This post follows a minibinder against a DUF1857 family protein.

Target sequence: MKFRSVPPQSERIYVLDAKNRPVEVFDRSEWSRWMAENDLVFRRTLLEEAGVTVTTRFRGVADAKTGEPALFVTRIAGMQAPEENESYGASTLAEALERHESIVQKILRMLTGR
Starting binder: SRRRARRLDRRFRRLLASHPPRSPADRLLARIFDRIMEELRALLREIEAAGGPSEDERAHVRYLERRLRFLVRLRARSVRRARR

Co-folded model of the target and the binder:
């Protein structure tokens, strides 16, 4: 069976099974409902004294043209320079959480002037 | 555990005593350490009151401890640099 890419930059859409593994779905209404009804944030680190937050969440959308979907996103918010408020993609929850810790460590190092 | 938390706190305090924080960045790091230590202690208290940790709570304790160890390492590096 062939899979068809419906708009080229349109996204394949995913939900999570009971073990937080991505499962592709094809009904956008069901996807939208699932996304609205579930807690998509897996980790949030608040560096309140610096006004910085790092959040890892399920995005549920992947670029149909690339091989490995980046279904989890880690986002930095609250850095003074806008270019430092970056986002990073990961294809599994374990990868995303490992990235989350690495990012927090980088921010802490930056805050000490290192 | 409460024992590990006390050791991390003592290590950080010794580093502060040997070389007091001079910059706003150093003082900010110390505040971050104190807040995370308070969070860890509160979590450990709740775990004790509940009779033991859930799997999620164990993971959270390890996460907070890892963060505190990293902050200790950053302070230790700052102290070494200041001695040059």
């Amino acid at each position: 069976m062939k899979f068809r890419s419906v708009p080229p930059q349109s996204e394949r859409i995913y939900v999570l099974d009971a073990k937080n593994r991505p499962v592709e779905v094809f009904d956008r209404s069901e996807w939208s409902r699932w996304m609205a009804e579930n807690d998509l944030v897996f980790r949030r680190t608040l560096l309140e004294e610096a006004g910085v937050t790092v959040t890892t969440r399920f995005r549920g959308v992947a670029d149909a043209k690339t091989g490995e979907p980046a279904l989890f996103v880690t986002r930095i918010a609250g850095m003074q320079a806008p270019e430092e408020n970056e986002s990073y993609g990961a294809s599994t929850l374990a990868e995303a959480l490992e990235r989350h810790e690495s990012i927090v460590q980088k921010i802490l190092r930056m805050l000490t002037g290192r | 555990s409460r024992r590990r938390a006390r050791r991390l706190d003592r290590r950080f305090r010794r580093l502060l005593a040997s070389h007091p924080p001079r910059s706003p960045a150093d003082r900010l790091l110390a505040r971050i350490f104190d807040r995370i230590m308070e969070e860890l202690r509160a979590l450990l208290r709740e775990i004790e009151a509940a009779g033991g940790p859930s799997e999620d709570e164990r993971a959270h304790v390890r996460y907070l401890e890892r963060r505190l160890r990293f902050l200790v390492r950053l302070r230790a590096r700052s102290v070494r640099r200041a001695r040059r």

The structures and binding outcomes here are all computed, not measured, so experiments could tell a different story.

### L74F + R81K

Carrying L74F + R81K, the binder is probably a weaker binder than the starting design, which stays the running best. Both positions are on the binder's third helix. Leu74 packs against the target's Leu108 and Arg109, while Arg81 lies close to the target's Arg114, a pairing of like charges. The model gives no reliable placement for either new side chain, so the contacts can't say whether the larger, aromatic Phe74 or the still-positive Lys81 does the harm.

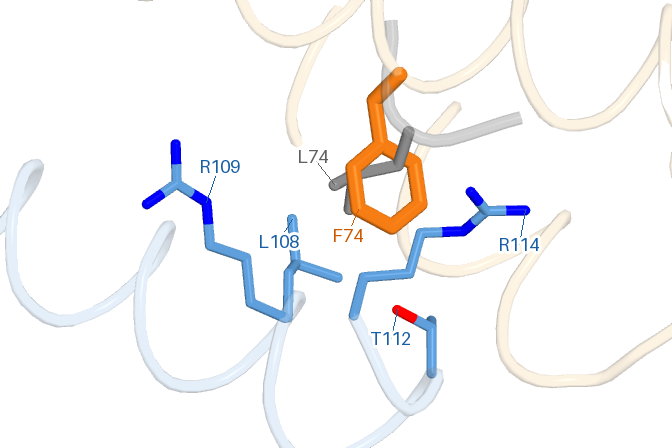
L74F in close-up, with the old side chain in gray, the new one in orange and the target's Leu108, Arg109, Thr112 and Arg114 in blue. Dashes in these pictures mark polar contacts in a single prediction; the description keeps to bonds found in a majority of the models.

### R62Y

Predicted binding to the target under R62Y is greatly improved, and this candidate becomes the running best. Residue 62, on helix 3, has no steady target contact as either Arg or Tyr. The changes appear nearby: the binder's Arg66 gains a salt bridge with the target's Glu98, and Arg67 gains a hydrogen bond to Thr45 and packs against it. Ile32 loses its packing on Glu49. Removing a positive charge beside Arg66 and Arg67 may help, but the contacts don't show how.

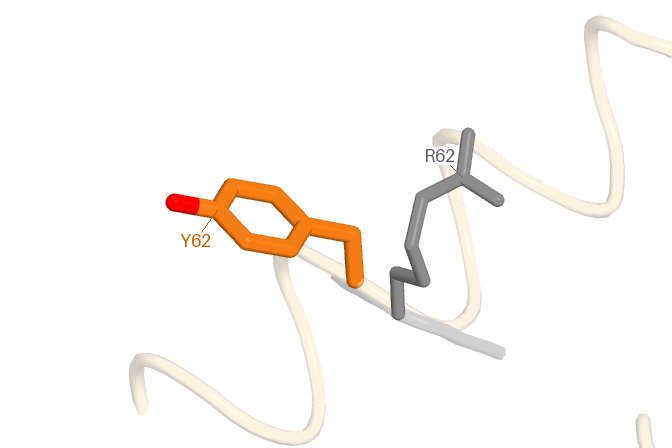
R62Y in close-up, with no target residue near enough to be drawn.

### R35H + R67F

Where R35H + R67F is made, this binder's predicted affinity slips a long way, and the running best stands. In it, Arg35 on helix 2 forms salt bridges with the target's Glu48 and Glu49. Arg67 on helix 3 pairs with Glu101, hydrogen-bonds to Thr45 and packs on Thr45 and Val104. Phe67 can't replace that charge or hydrogen bond, which may be part of the loss. With neither new side chain confidently placed, the two swaps can't be separated.

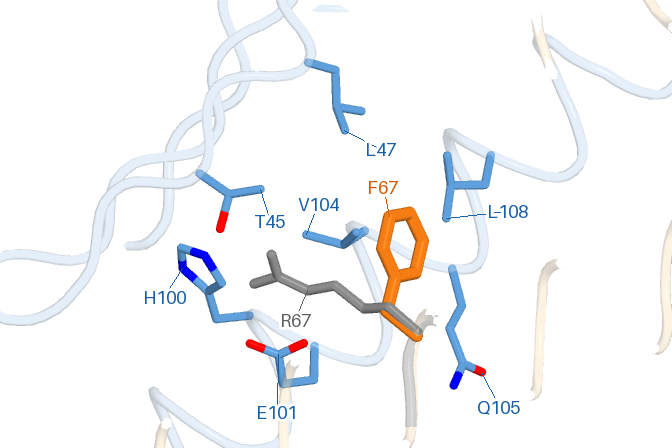
R67F laid onto the earlier design's pose, with the target's Thr45, Leu47, His100, Glu101, Val104, Gln105 and Leu108.

### R66Y + F70Y

Relative to the running best, R66Y + F70Y makes the candidate a far poorer predicted binder of the target, so it is not carried forward. Before the swaps, Arg66 holds a salt bridge with the target's Glu98, and Phe70 packs on Gln105, Leu108 and Arg109. Tyr66 has no positive charge to offer Glu98, and Tyr70 brings a polar hydroxyl to a partly greasy patch. Either could hurt, but the model offers no dependable new contacts to tell them apart.

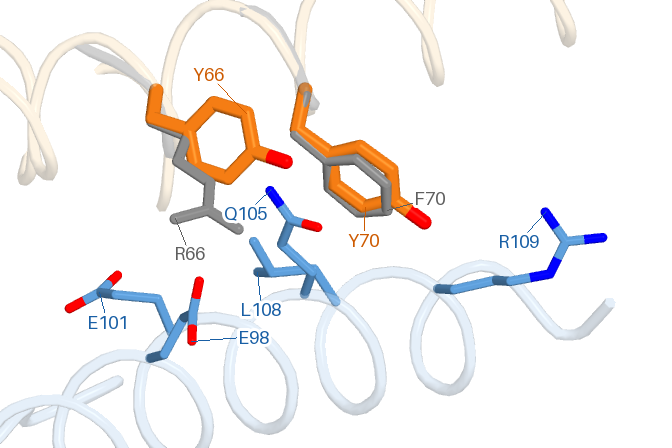
F70Y and R66Y in close-up, with the target's Glu98, Glu101, Gln105, Leu108 and Arg109.

### R77E + S78R

Carrying R77E + S78R, the binder is probably a stronger binder than the running best, and it takes that place. Neither Arg77 nor Ser78, both late in helix 3, has a steady target contact. Glu77 now forms a salt bridge with the target's Arg109. The side chain of Arg78 hydrogen-bonds to the backbone of Thr112 and packs on that residue. Opposite charges at Arg109 plausibly contribute, though the pair doesn't reveal how much each swap adds.

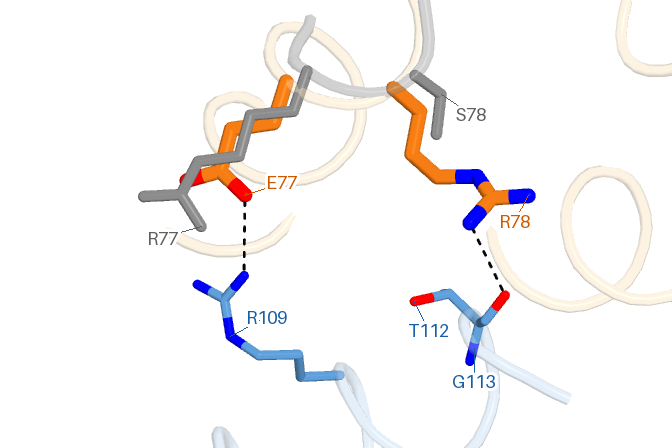
S78R and R77E in close-up, with the target's Arg109, Thr112 and Gly113.

### R80A

Predicted binding to the target under R80A is preserved, at about the same level, and the running best is kept. Arg80 on helix 3 has no steady target contact, and neither does Ala80. The swap removes a long, charged side chain, but apparently not one that the modelled interface relies on.

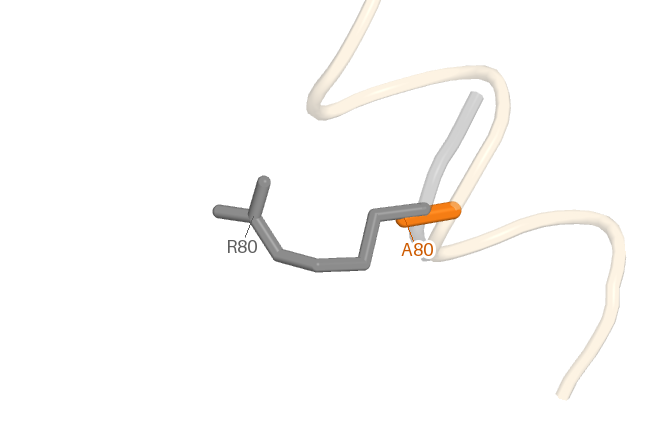
R80A in close-up, with no target residue near enough to be drawn.

### R67K

Where R67K is made, this binder's predicted affinity slips badly, and the running best remains in place. Lys67 keeps the salt bridge with the target's Glu101, but the hydrogen bond to Thr45 and the packing on Thr45 and Val104 disappear. Arg35's salt bridge with Glu48 is lost as well. This is a single swap, so the inference is cleaner: positive charge alone seems insufficient here, and arginine's additional contacts appear to matter.

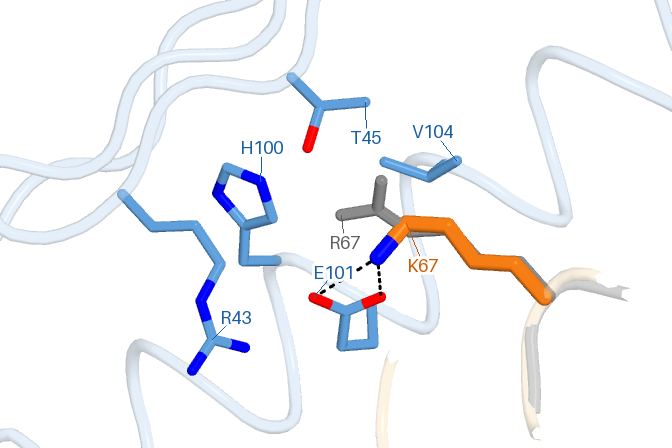
R67K in close-up, with the target's Arg43, Thr45, His100, Glu101 and Val104.

### Y63M + E77R

Relative to the running best, Y63M + E77R makes the candidate a poorer predicted binder of the target, and it is set aside. Met63 still packs on the target's Arg43 and Glu101, as Tyr63 did. At position 77, a salt bridge with the target's Arg109 gives way to two positive charges close together. That reversal is a likely contributor, but losing the aromatic ring at 63 could matter too.

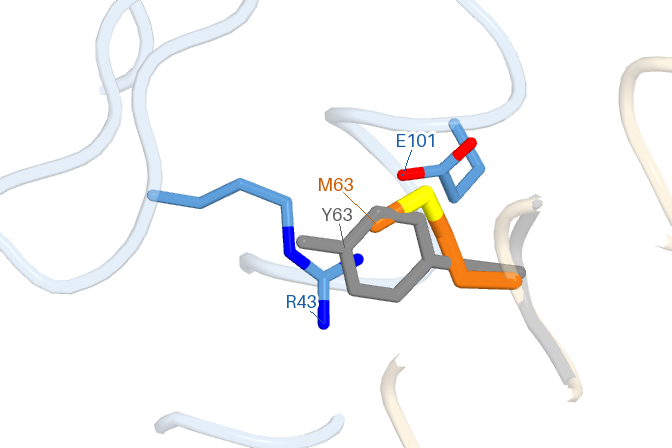
Y63M in close-up, with the target's Arg43 and Glu101.

### R67H + L74Y

Carrying R67H + L74Y, the binder is probably a much weaker binder than the running best, which carries on unchanged. The swaps replace Arg67, with its contacts to the target's Thr45, Glu101 and Val104, and Leu74, which packs on Leu108 and Arg109. His67 is shorter and less reliably charged than arginine, a plausible handicap beside Glu101. Neither replacement has a trustworthy modelled position, so the share of each is unknown.

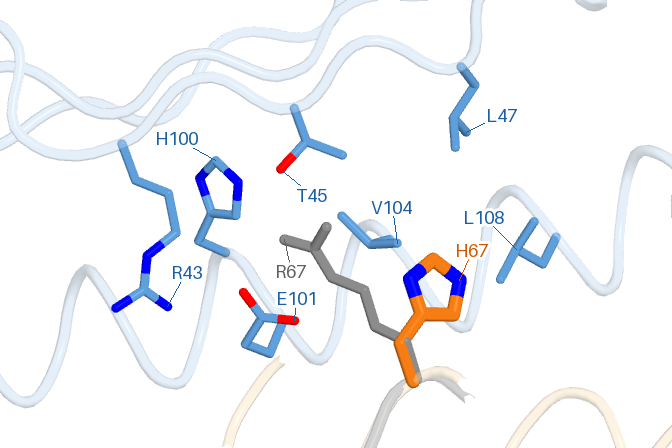
R67H laid onto the earlier design's pose, with the target's Arg43, Thr45, Leu47, His100, Glu101, Val104 and Leu108.

### R58A + R83A

Predicted binding to the target under R58A + R83A is preserved, with little to separate the two designs, and the running best is retained. Positions 58 and 83, toward opposite ends of helix 3, have no steady target contact before or after. The one change is elsewhere: the binder's Arg81 again comes close to the target's Arg114, like charge near like. These two arginines seem dispensable together in the model.

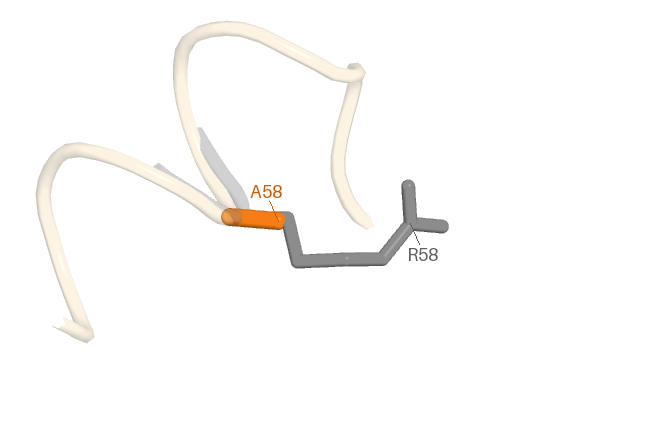
R58A in close-up, with no target residue near enough to be drawn.

### A50G + R75Q

Where A50G + R75Q is made, this binder's predicted affinity is preserved, more or less, and the running best holds its place. Residue 50 is on helix 2 and residue 75 on helix 3, and neither touches the target steadily in either form. Leu74 loses its packing on the target's Leu108, yet the overall prediction hardly moves. The contacts don't explain why that loss goes unpunished.

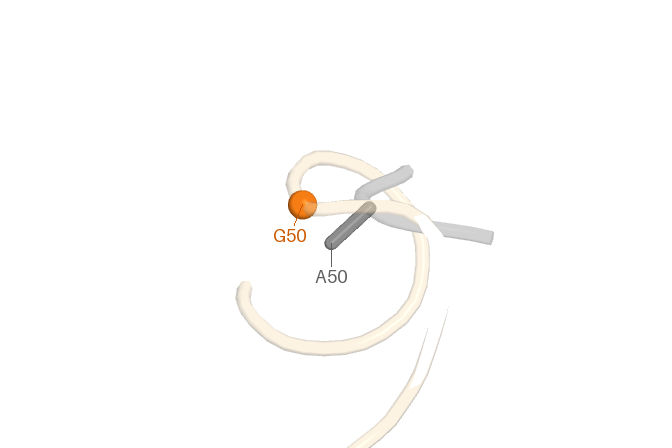
A50G in close-up, with no target residue near enough to be drawn.

### I36Q + H60R

Relative to the running best, I36Q + H60R makes the candidate a better predicted binder of the target, and it becomes the new running best. Ile36 on helix 2 has no steady contact; Gln36 only grazes the target's Leu46 and Leu47. On helix 3, His60 also starts without one, whereas Arg60 packs on the target's Arg43 despite the matching charge. Nearby, the binder's Asp56 gains a salt bridge with Arg43, while Tyr63 trades its packing on Arg43 for packing on Leu97 and a hydrogen bond to Glu98. Those gains may outweigh the charge clash, but the pair leaves the credit undivided.

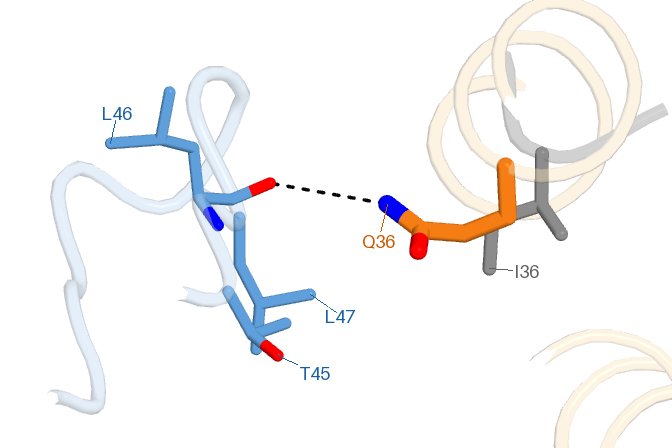
I36Q in close-up, with the target's Thr45, Leu46 and Leu47.

### F70E + L74P

Carrying F70E + L74P, the binder is probably a far weaker binder than the running best, which is not replaced. Phe70 packs on the target's Gln105, Leu108 and Arg109; Leu74 packs on Leu108, Arg109 and Thr112. Glu70 puts charge where an aromatic ring was, and proline tends to disrupt helices. Both are plausible problems, but no confident new contacts exist to divide the blame.

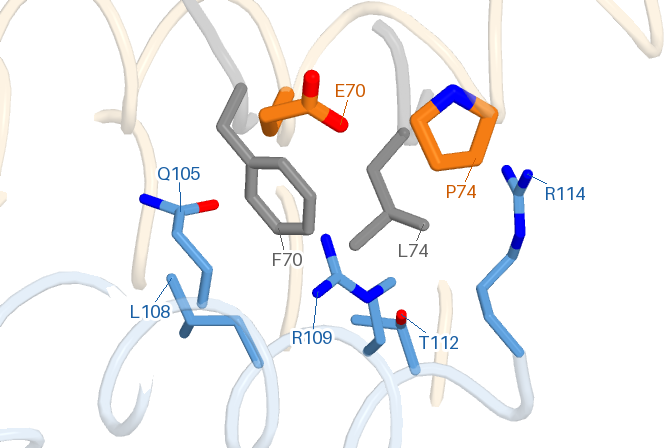
F70E and L74P in close-up, with the target's Gln105, Leu108, Arg109, Thr112 and Arg114.

### R35K + R78K

Predicted binding to the target under R35K + R78K is preserved, at roughly the same level, so the running best stays. Lys35 keeps the salt bridge with the target's Glu48 but loses the one with Glu49. Lys78 gives up Arg78's hydrogen bond to the Thr112 backbone and its packing there. Retained positive charge at 35 may be enough for that site, while the contacts at 78 look less essential than they first appear.

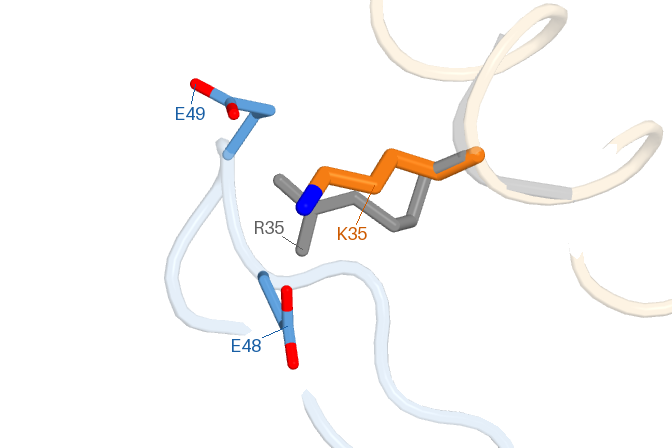
R35K in close-up, with the target's Glu48 and Glu49.

### L74D

Where L74D is made, this binder's predicted affinity slips, and the running best is unchanged. Asp74 keeps its packing on the target's Thr112 but loses Leu108 and Arg109. Ile32 also loses Leu108, and Tyr63 loses both its packing on Leu97 and its hydrogen bond to Glu98. New packing by Leu29 on Leu111 and Phe70 on Thr112 doesn't make up for this. A short, charged side chain is probably a poor replacement for leucine beside Leu108.

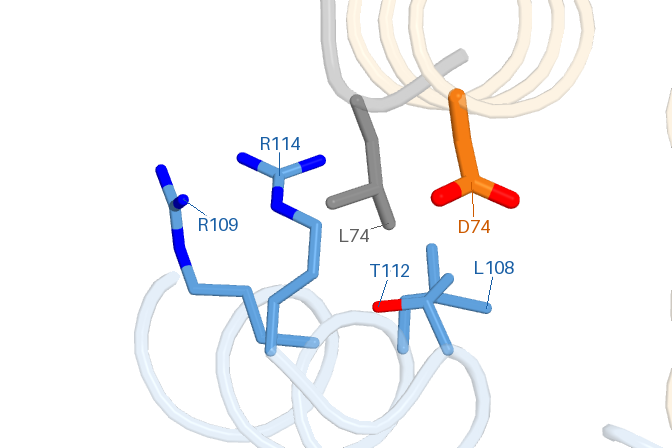
L74D in close-up, with the target's Leu108, Arg109, Thr112 and Arg114.

### Q36M + Y63A

Relative to the running best, Q36M + Y63A makes the candidate a poorer predicted binder of the target, and it goes no further. Met36 makes only slight contact with the target's Leu47, much as Gln36 did with Leu46 and Leu47. Ala63 loses Tyr63's packing on Leu97 and Glu98 and its hydrogen bond to Glu98, leaving faint contact with Arg43 and Glu101. Asp56 also loses its salt bridge with Arg43. The small alanine is the likelier culprit, though the pair doesn't prove it.

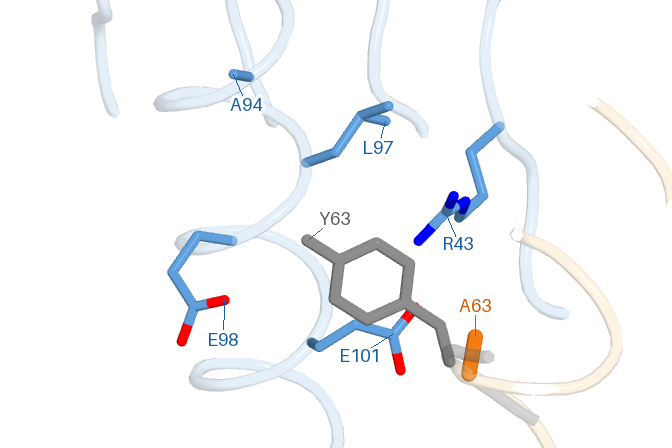
Y63A in close-up, with the target's Arg43, Ala94, Leu97, Glu98 and Glu101.

### R31S

Carrying R31S, the binder is probably no different a binder from the running best, which remains the reference. Arg31 on helix 2 packs on the target's Glu49. Ser31 does too, and adds a hydrogen bond to it. Ile32 gains packing on Glu49, while Arg78 loses its packing on Thr112. Serine's polarity seems to suit this spot about as well as arginine's charge.

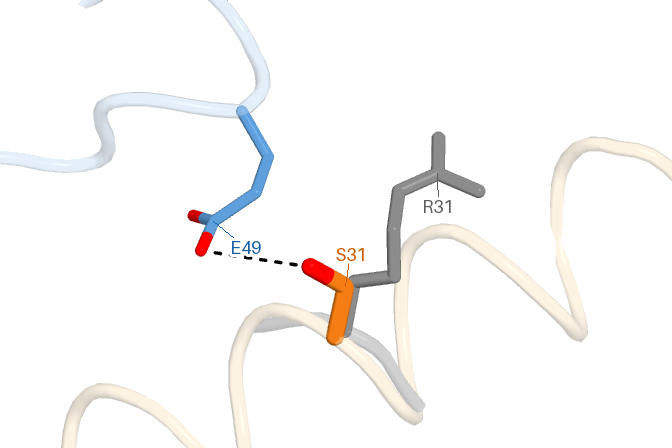
R31S in close-up, with the target's Glu49.

### What this target wants from a binder

The overall best is the candidate with I36Q + H60R, which also carries R62Y, R77E and S78R. It is predicted to bind far better than the starting design.

Final binder: SRRRARRLDRRFRRLLASHPPRSPADRLLARIFDRQMEELRALLREIEAAGGPSEDERARVYYLERRLRFLVRLRAERVRRARR

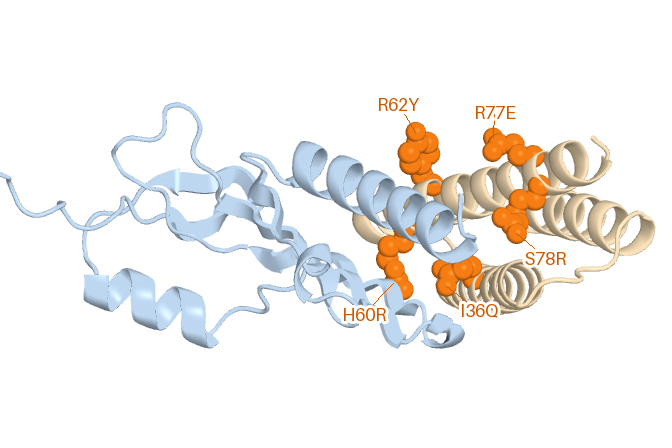
The whole final complex, with the target in pale blue, the binder in pale orange and the side chains that differ from the start as orange spheres.

The predictions favor a helix 3 that matches charge with charge and grease with grease. Arg67 is the clearest anchor: it reaches the target's Thr45, Glu101 and Val104, and even lysine falls far short. Keep leucine at 74, beside Leu108 and Arg109; aspartate alone weakens the prediction, and Phe, Tyr and Pro appear only in losing pairs.

Phe70 and Tyr63 also look worth keeping, as aromatic residues facing Leu108 and Leu97 respectively, though every test of them came with a second swap. The same doubt applies to Arg66 opposite Glu98. Glutamate at 77 suits Arg109, and arginine there is best avoided. At 35, positive charge suits Glu48 and Glu49, with lysine apparently tolerated.

Position 62 favors tyrosine over arginine, for reasons the contacts leave open. Positions 31 and 80 look forgiving, as do 58 with 83 and 50 with 75, so they offer room for other design needs.